Substitutions in a minibinder against isopenicillin N synthase

A phenylalanine on one of the target's strands lay at the heart of the site, beneath the helix of a 75-residue minibinder. The target was the Fe2OG dioxygenase domain of isopenicillin N synthase from Emericella nidulans. Every structure and binding outcome here was computed, and none was measured.

Target sequence: KPDDTLASVVLIRYPYLDPYPEAAIKTAADGTKLSFEWHEDVSLITVLYQSNVQNLQVETAAGYQDIEADDTGYLINCGSYMAHLTNNYYKAPIHRVKWVNAERQSLPFFVNL

Starting binder: VIKTYTVTTKDTGNDEGLSDEDKENMAYARKMERKMLKAAKKVLKMLGDGLLDDIKNGDDEKKDLKTPLLYVPMN

Co-folded model of the target and the binder:
Amino acid sequence: KPDDTLASVVLIRYPYLDPYPEAAIKTAADGTKLSFEWHEDVSLITVLYQSNVQNLQVETAAGYQDIEADDTGYLINCGSYMAHLTNNYYKAPIHRVKWVNAERQSLPFFVNL
Amino acid sequence: VIKTYTVTTKDTGNDEGLSDEDKENMAYARKMERKMLKAAKKVLKMLGDGLLDDIKNGDDEKKDLKTPLLYVPMN
Repeated sequence: KPDDTLASVVLIRYPYLDPYPEAAIKTAADGTKLSFEWHEDVSLITVLYQSNVQNLQVETAAGYQDIEADDTGYLINCGSYMAHLTNNYYKAPIHRVKWVNAERQSLPFFVNL
Repeated sequence: VIKTYTVTTKDTGNDEGLSDEDKENMAYARKMERKMLKAAKKVLKMLGDGLLDDIKNGDDEKKDLKTPLLYVPMN
């Protein structure tokens, strides 16, 4: 069935918890604790607004690198639709979300075709 | 423990039955959706212009914008 949703925003409210349930914490192969494992976005682009709490990592040739948080602007990445349409001129980065025990918000805005 | 709120293009604005907290978060998400849509349009134009410019010119001075992430100030 075709998805005729052109865009969506998801507001994600992460809590501070004491104790933090272990079932909600994933561990990557390199030992990094994660809230969400690696993925590419399935979007044309994603516009991201977040609290000023460092959490994102992007995979590079040198391995996973931390991406600074900055609540004065938006972080933009391309998704797999853009990579396909542009013959990988604009690439869809592999990224993951580290586990951080802090009250924060994350608002990915996914733009689709 | 993690709470999510989704606003799509098919959103009716109808929050009947939601708690006061959930209504507040939905209202906030809708406000942010409008702001982020404006940013998305600017970014899509920038990416399109950049691709077209590379096709037409092919110059050595062009900056490689193939980095996986861009930062755009809110204002």

That residue, target Phe109, met binder Glu33, Met36, Leu37 and Ala40. The binder's first strand formed backbone hydrogen bonds with target Val9, Leu11 and Arg13, and its second with target Tyr74 and Ile76. Each mutant was made from, and compared with, the best design so far, called the working design.

Mutant 1. Changing binder aspartate 59 to valine and leucine 70 to phenylalanine was predicted to improve binding. On the second strand, Phe70 kept the backbone hydrogen bond to target Ile76 and added packing against it. Loop residue Val59 only grazed target Tyr89. The larger ring plausibly covered more nonpolar surface, although neither substitution was tested alone. Both were carried forward.

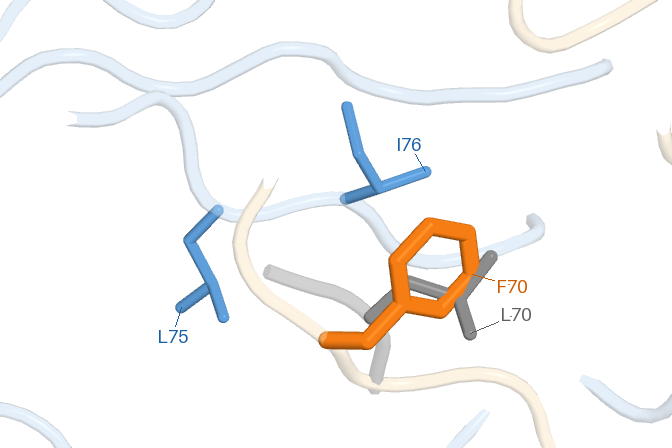
Leucine 70 (gray, old) to phenylalanine (orange, new), with target Leu75 and Ile76 in blue. Dashes in these pictures mark polar contacts in a single prediction; the text counts only contacts that most of the models share.

Mutant 2. Leucine 37 to phenylalanine and leucine 51 to tryptophan, both in the helix, left the prediction about level. Phe37 still met target Phe109, and Trp51 kept the leucine's contacts with target Thr86, Tyr89 and Tyr90. The extra bulk found no new partners, and the working design stood.

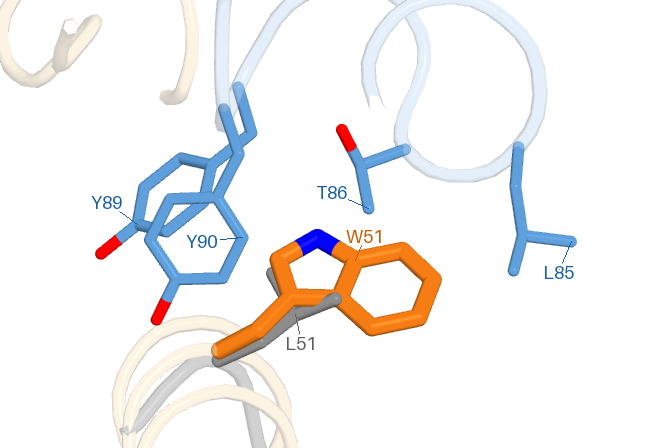
Leucine 51 to tryptophan, beside target Leu85, Thr86, Tyr89 and Tyr90.

Mutant 3. Aspartate 64 to asparagine with leucine 65 to proline made no appreciable predicted difference and was not kept. In this binder loop, Asn64 brushed target Tyr89 as the aspartate had, while Pro65 gave up faint contacts with target Asn88, Tyr89 and Lys91.

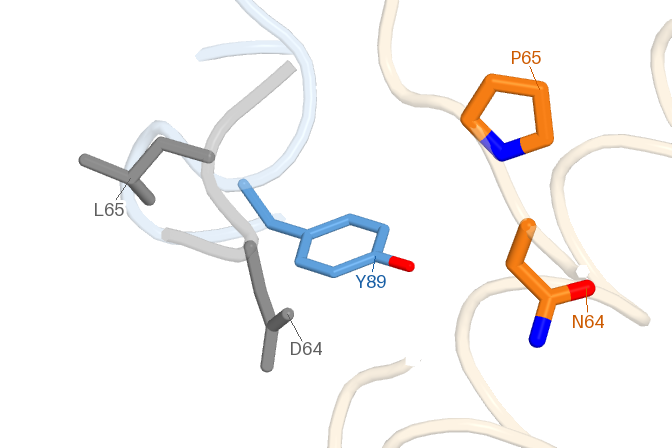
Leucine 65 to proline and aspartate 64 to asparagine near target Tyr89, with the old binder overlaid on the new pose.

Mutant 4. Threonine 4 to valine and threonine 67 to proline came out even in the prediction. Packing between first-strand position 4 and target Ile12 loosened, and loop position 67 let go of target Lys91 and Pro93. Binder Pro68 and Leu69 picked up that target proline, perhaps compensating.

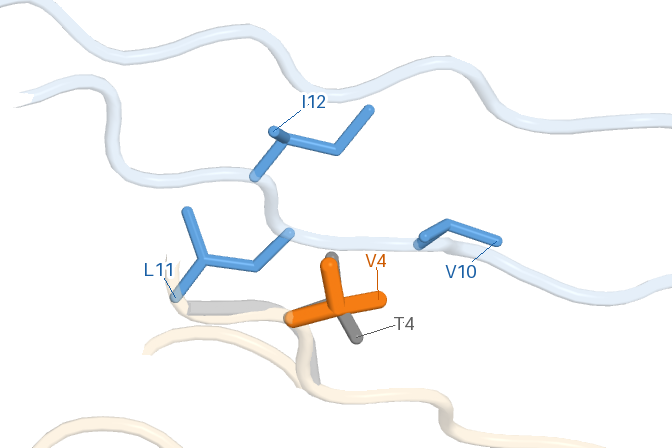
Threonine 4 to valine, opposite target Val10, Leu11 and Ile12.

Mutant 5. With leucine 51 to valine and leucine 65 to tyrosine, predicted binding held steady. The shorter Val51 lost target Thr86 and a backbone hydrogen bond to target Tyr90, whereas Tyr65 settled against target Asn88, Tyr89 and Lys91. These changes may have cancelled.

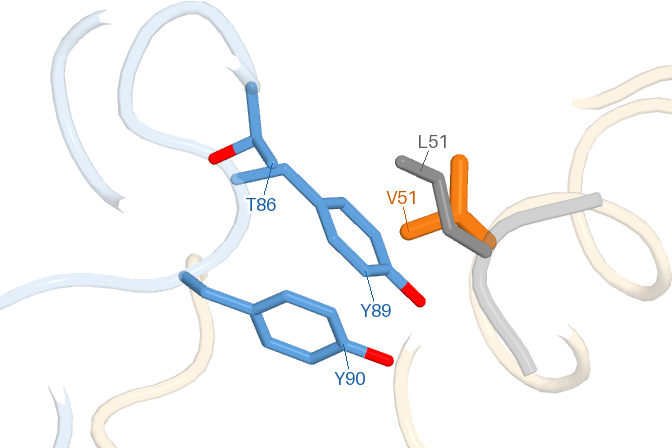
Leucine 51 to valine, with target Thr86, Tyr89 and Tyr90.

Mutant 6. Valine 7 to tryptophan and leucine 65 to methionine came out behind in the prediction. Trp7 kept its strand pairing with target Val9, and Met65 lay against target Asn88 and Lys91. However, binder Thr4, Tyr28 and Ala40 lost target Ile12, Leu107 and Phe109, respectively. Since position 65 tolerated other residues, the likelier cause was the bulky indole displacing strand and helix.

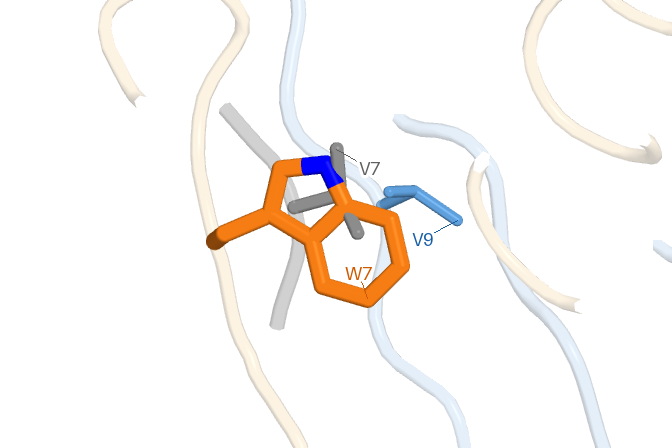
Valine 7 to tryptophan, next to target Val9.

Mutant 7. Threonine 4 to valine, now with threonine 67 to glutamine, gave neither a predicted gain nor a loss. Val4 again only skimmed the target strand, and Gln67 had no stable partner. Binder Pro68 took up target Pro93, suggesting again that a neighbor could cover for the threonine.

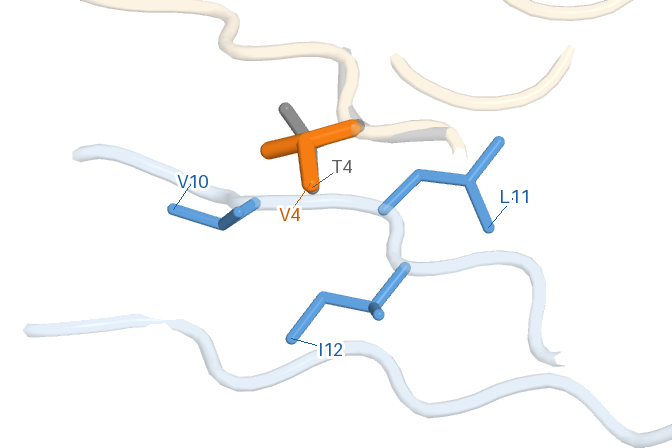
Threonine 4 to valine, alongside target Val10, Leu11 and Ile12.

Mutant 8. Aspartate 64 to asparagine and tyrosine 71 to phenylalanine were expected to leave binding much the same. Asn64 stayed marginal. Lacking the hydroxyl, second-strand Phe71 lost hydrogen bonds to the backbone of target Glu68 and Asp70, but still rested on target Asp70, Gly73 and Tyr74. The ring appeared sufficient.

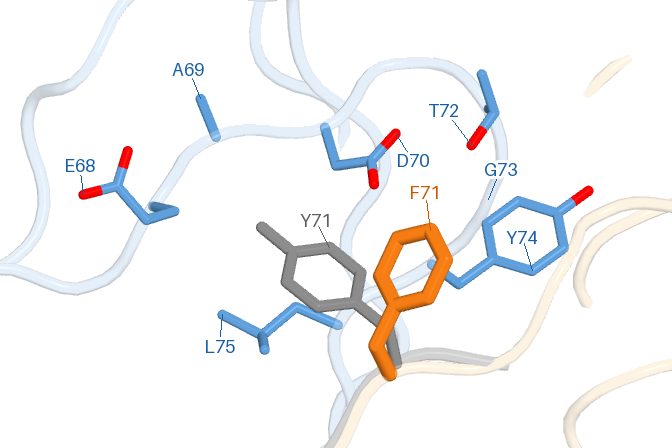
Tyrosine 71 to phenylalanine, among target Glu68, Asp70, Gly73 and Tyr74.

Mutant 9. Valine 1 to glutamine and methionine 36 to glutamine tied with the working design in the prediction. The terminal residue remained peripheral. In the helix, Gln36 still met target Val47, Tyr74 and Phe109 but lost Leu48 and Tyr49. Its new hydrogen bonds to the backbone of target Val47 and Leu107 may have paid for burying a polar amide.

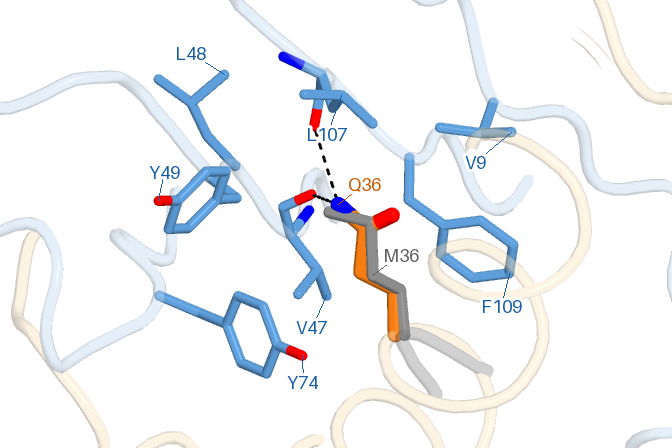
Methionine 36 to glutamine, among target Val47, Tyr49, Tyr74, Leu107 and Phe109.

Mutant 10. Glutamate 33 to phenylalanine and glutamate 61 to leucine brought a slight predicted gain. From the helix, Phe33 kept target Val9 and Phe109 and also reached Ala7 and Ser8. Loop residue Leu61 leaned on target Tyr89, where the glutamate had made no lasting contact. Both replaced a charge near nonpolar surface, so either could have helped. The pair joined the working design.

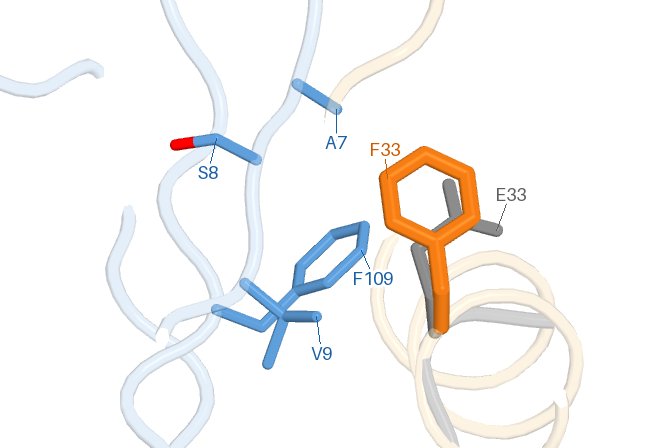
Glutamate 33 to phenylalanine, with target Ala7, Ser8, Val9 and Phe109.

Mutant 11. Leucine 47 to tryptophan and methionine 74 to tyrosine were predicted to impair binding. Helix residue Trp47 reached target Cys78 and Met82. Near the binder's end, Tyr74 traded backbone pairing with target Thr72 for a hydrogen bond to the backbone of target Asp71. Binder Val7 also lost its packing against target Val9. The larger rings may have shifted the binder's seating.

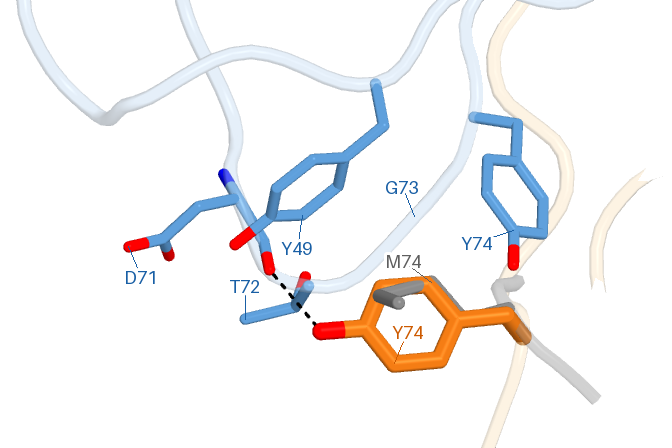
Binder methionine 74 to tyrosine, near target Tyr49, Asp71, Thr72 and Tyr74.

Mutant 12. Lysine 35 to leucine with valine 72 to leucine was expected to make a weaker binder. Helix position 35 remained at the fringe of target Tyr74. Leu72 kept its backbone hydrogen bond to that tyrosine and its contact with target Ile76, but no longer nestled against the tyrosine. Valine, being beta-branched, probably suited the second strand better.

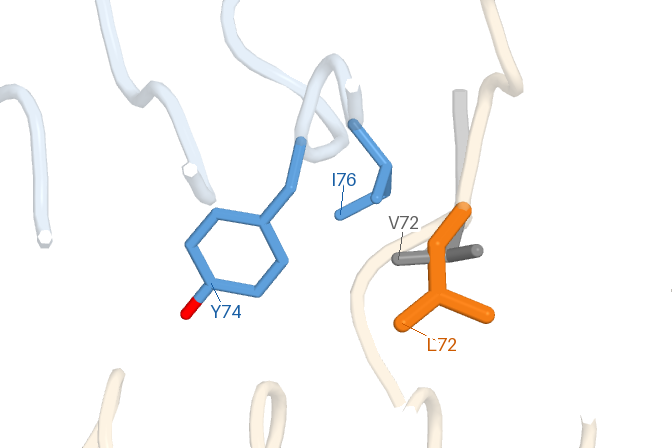
Valine 72 to leucine, beside target Tyr74 and Ile76.

Mutant 13. Threonine 67 to glutamate and phenylalanine 70 to valine produced a predicted loss. Glu67 left target Lys91 and Pro93, and Val70 retained only the backbone hydrogen bond to target Ile76. Mutants 4 and 7 had shed the same loop contacts without penalty, which pointed to the missing ring, though the new charge may have contributed.

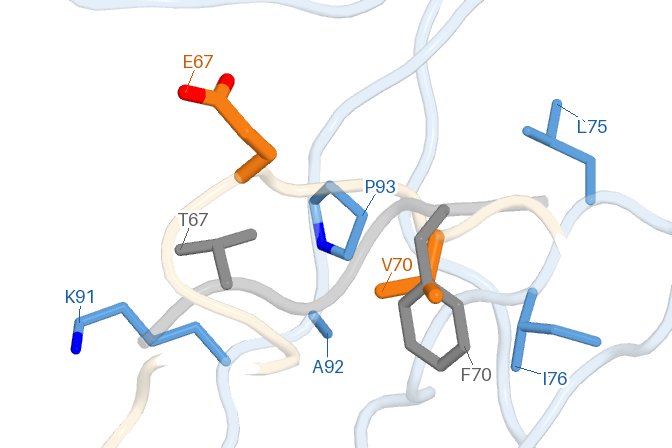
Phenylalanine 70 to valine and threonine 67 to glutamate, with target Ile76, Lys91 and Pro93.

Mutant 14. Aspartate 64 to asparagine and leucine 65 to proline came out slightly ahead in the prediction and were kept. Asn64 still grazed target Tyr89, and Pro65 met target Lys91 as the leucine had, so the contacts did not explain the result. The same pair had been neutral in mutant 3, before Phe33 and Leu61 were present.

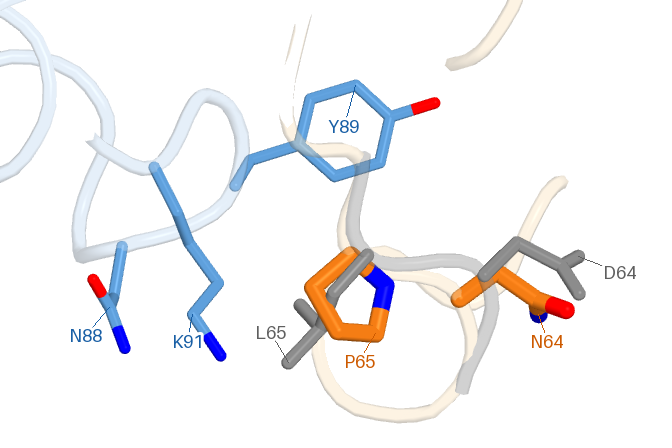
Leucine 65 to proline and aspartate 64 to asparagine, near target Asn88, Tyr89 and Lys91.

Mutant 15. Tyrosine 5 to asparagine and leucine 37 to valine scarcely moved the prediction. Asn5 lost the ring's packing against target Leu11 but preserved the backbone pairing, which perhaps mattered more. The smaller Val37 still reached target Phe109.

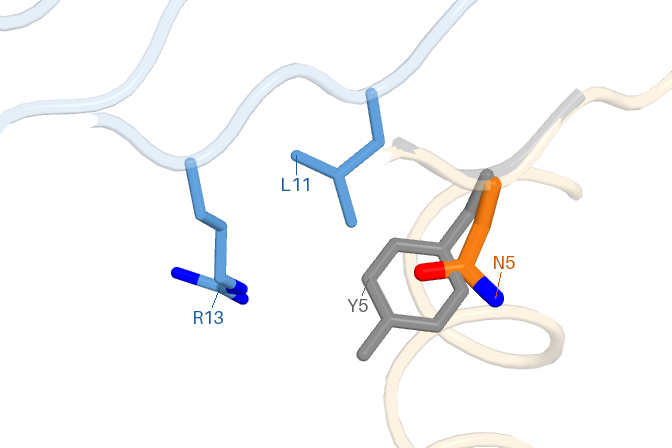
Tyrosine 5 to asparagine, opposite target Leu11 and Arg13.

Mutant 16. After alanine 40 to serine and threonine 67 to isoleucine, expected binding was about the same. Ser40 remained against target Phe109, and Ile67, branched like threonine, held target Lys91 and Pro93. Similar shapes apparently sufficed.

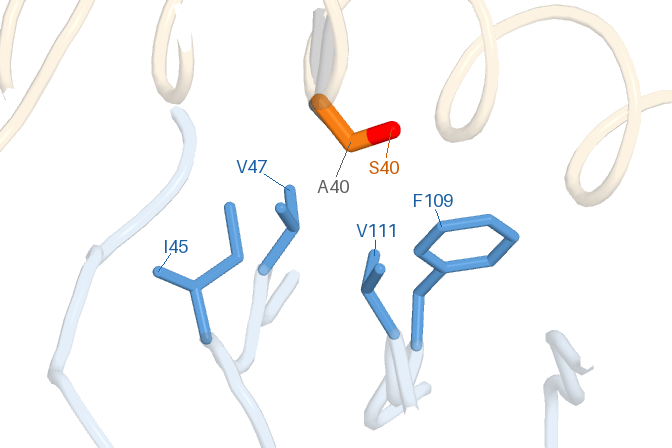
Alanine 40 to serine, among target Ile45, Val47, Phe109 and Val111.

The best design overall was mutant 14, which came out far ahead of the start in the prediction. It carried Phe33, Val59, Leu61, Asn64, Pro65 and Phe70.

Final binder: VIKTYTVTTKDTGNDEGLSDEDKENMAYARKMFRKMLKAAKKVLKMLGDGLLDDIKNGVDLKKNPKTPLFYVPMN

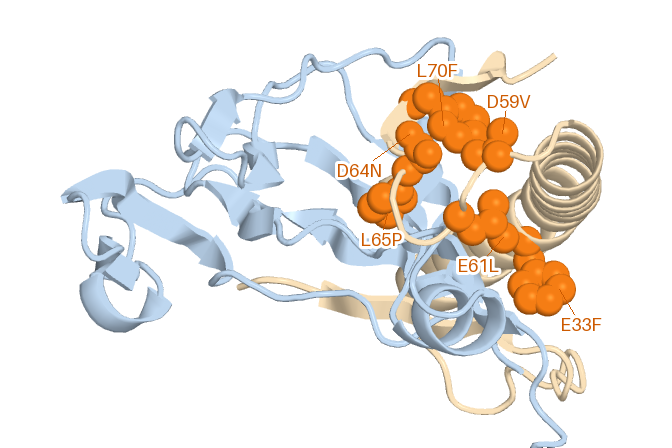
The final complex, with the target pale blue, the binder pale orange and side chains that differ from the start as orange spheres.

The predictions favored a binder that paired both strands with the target's backbone and covered nearby nonpolar surface. The preferred side chains, each introduced alongside another substitution, were phenylalanine at 70 against target Ile76, phenylalanine at 33 over target Val9 and Phe109, and leucine at 61 beside target Tyr89. With those present, asparagine 64 and proline 65 were slightly favored.

Around target Phe109, the predictions accepted methionine or glutamine at binder position 36, hydrophobic residues of varied size at 37, and alanine or serine at 40. Either tyrosine or phenylalanine served at 71, and positions 4, 5, 51 and 67 allowed some variety. They favored keeping binder Val7, Leu47, Val72 and Met74, and disfavored the pairs that enlarged these residues or removed the ring at 70.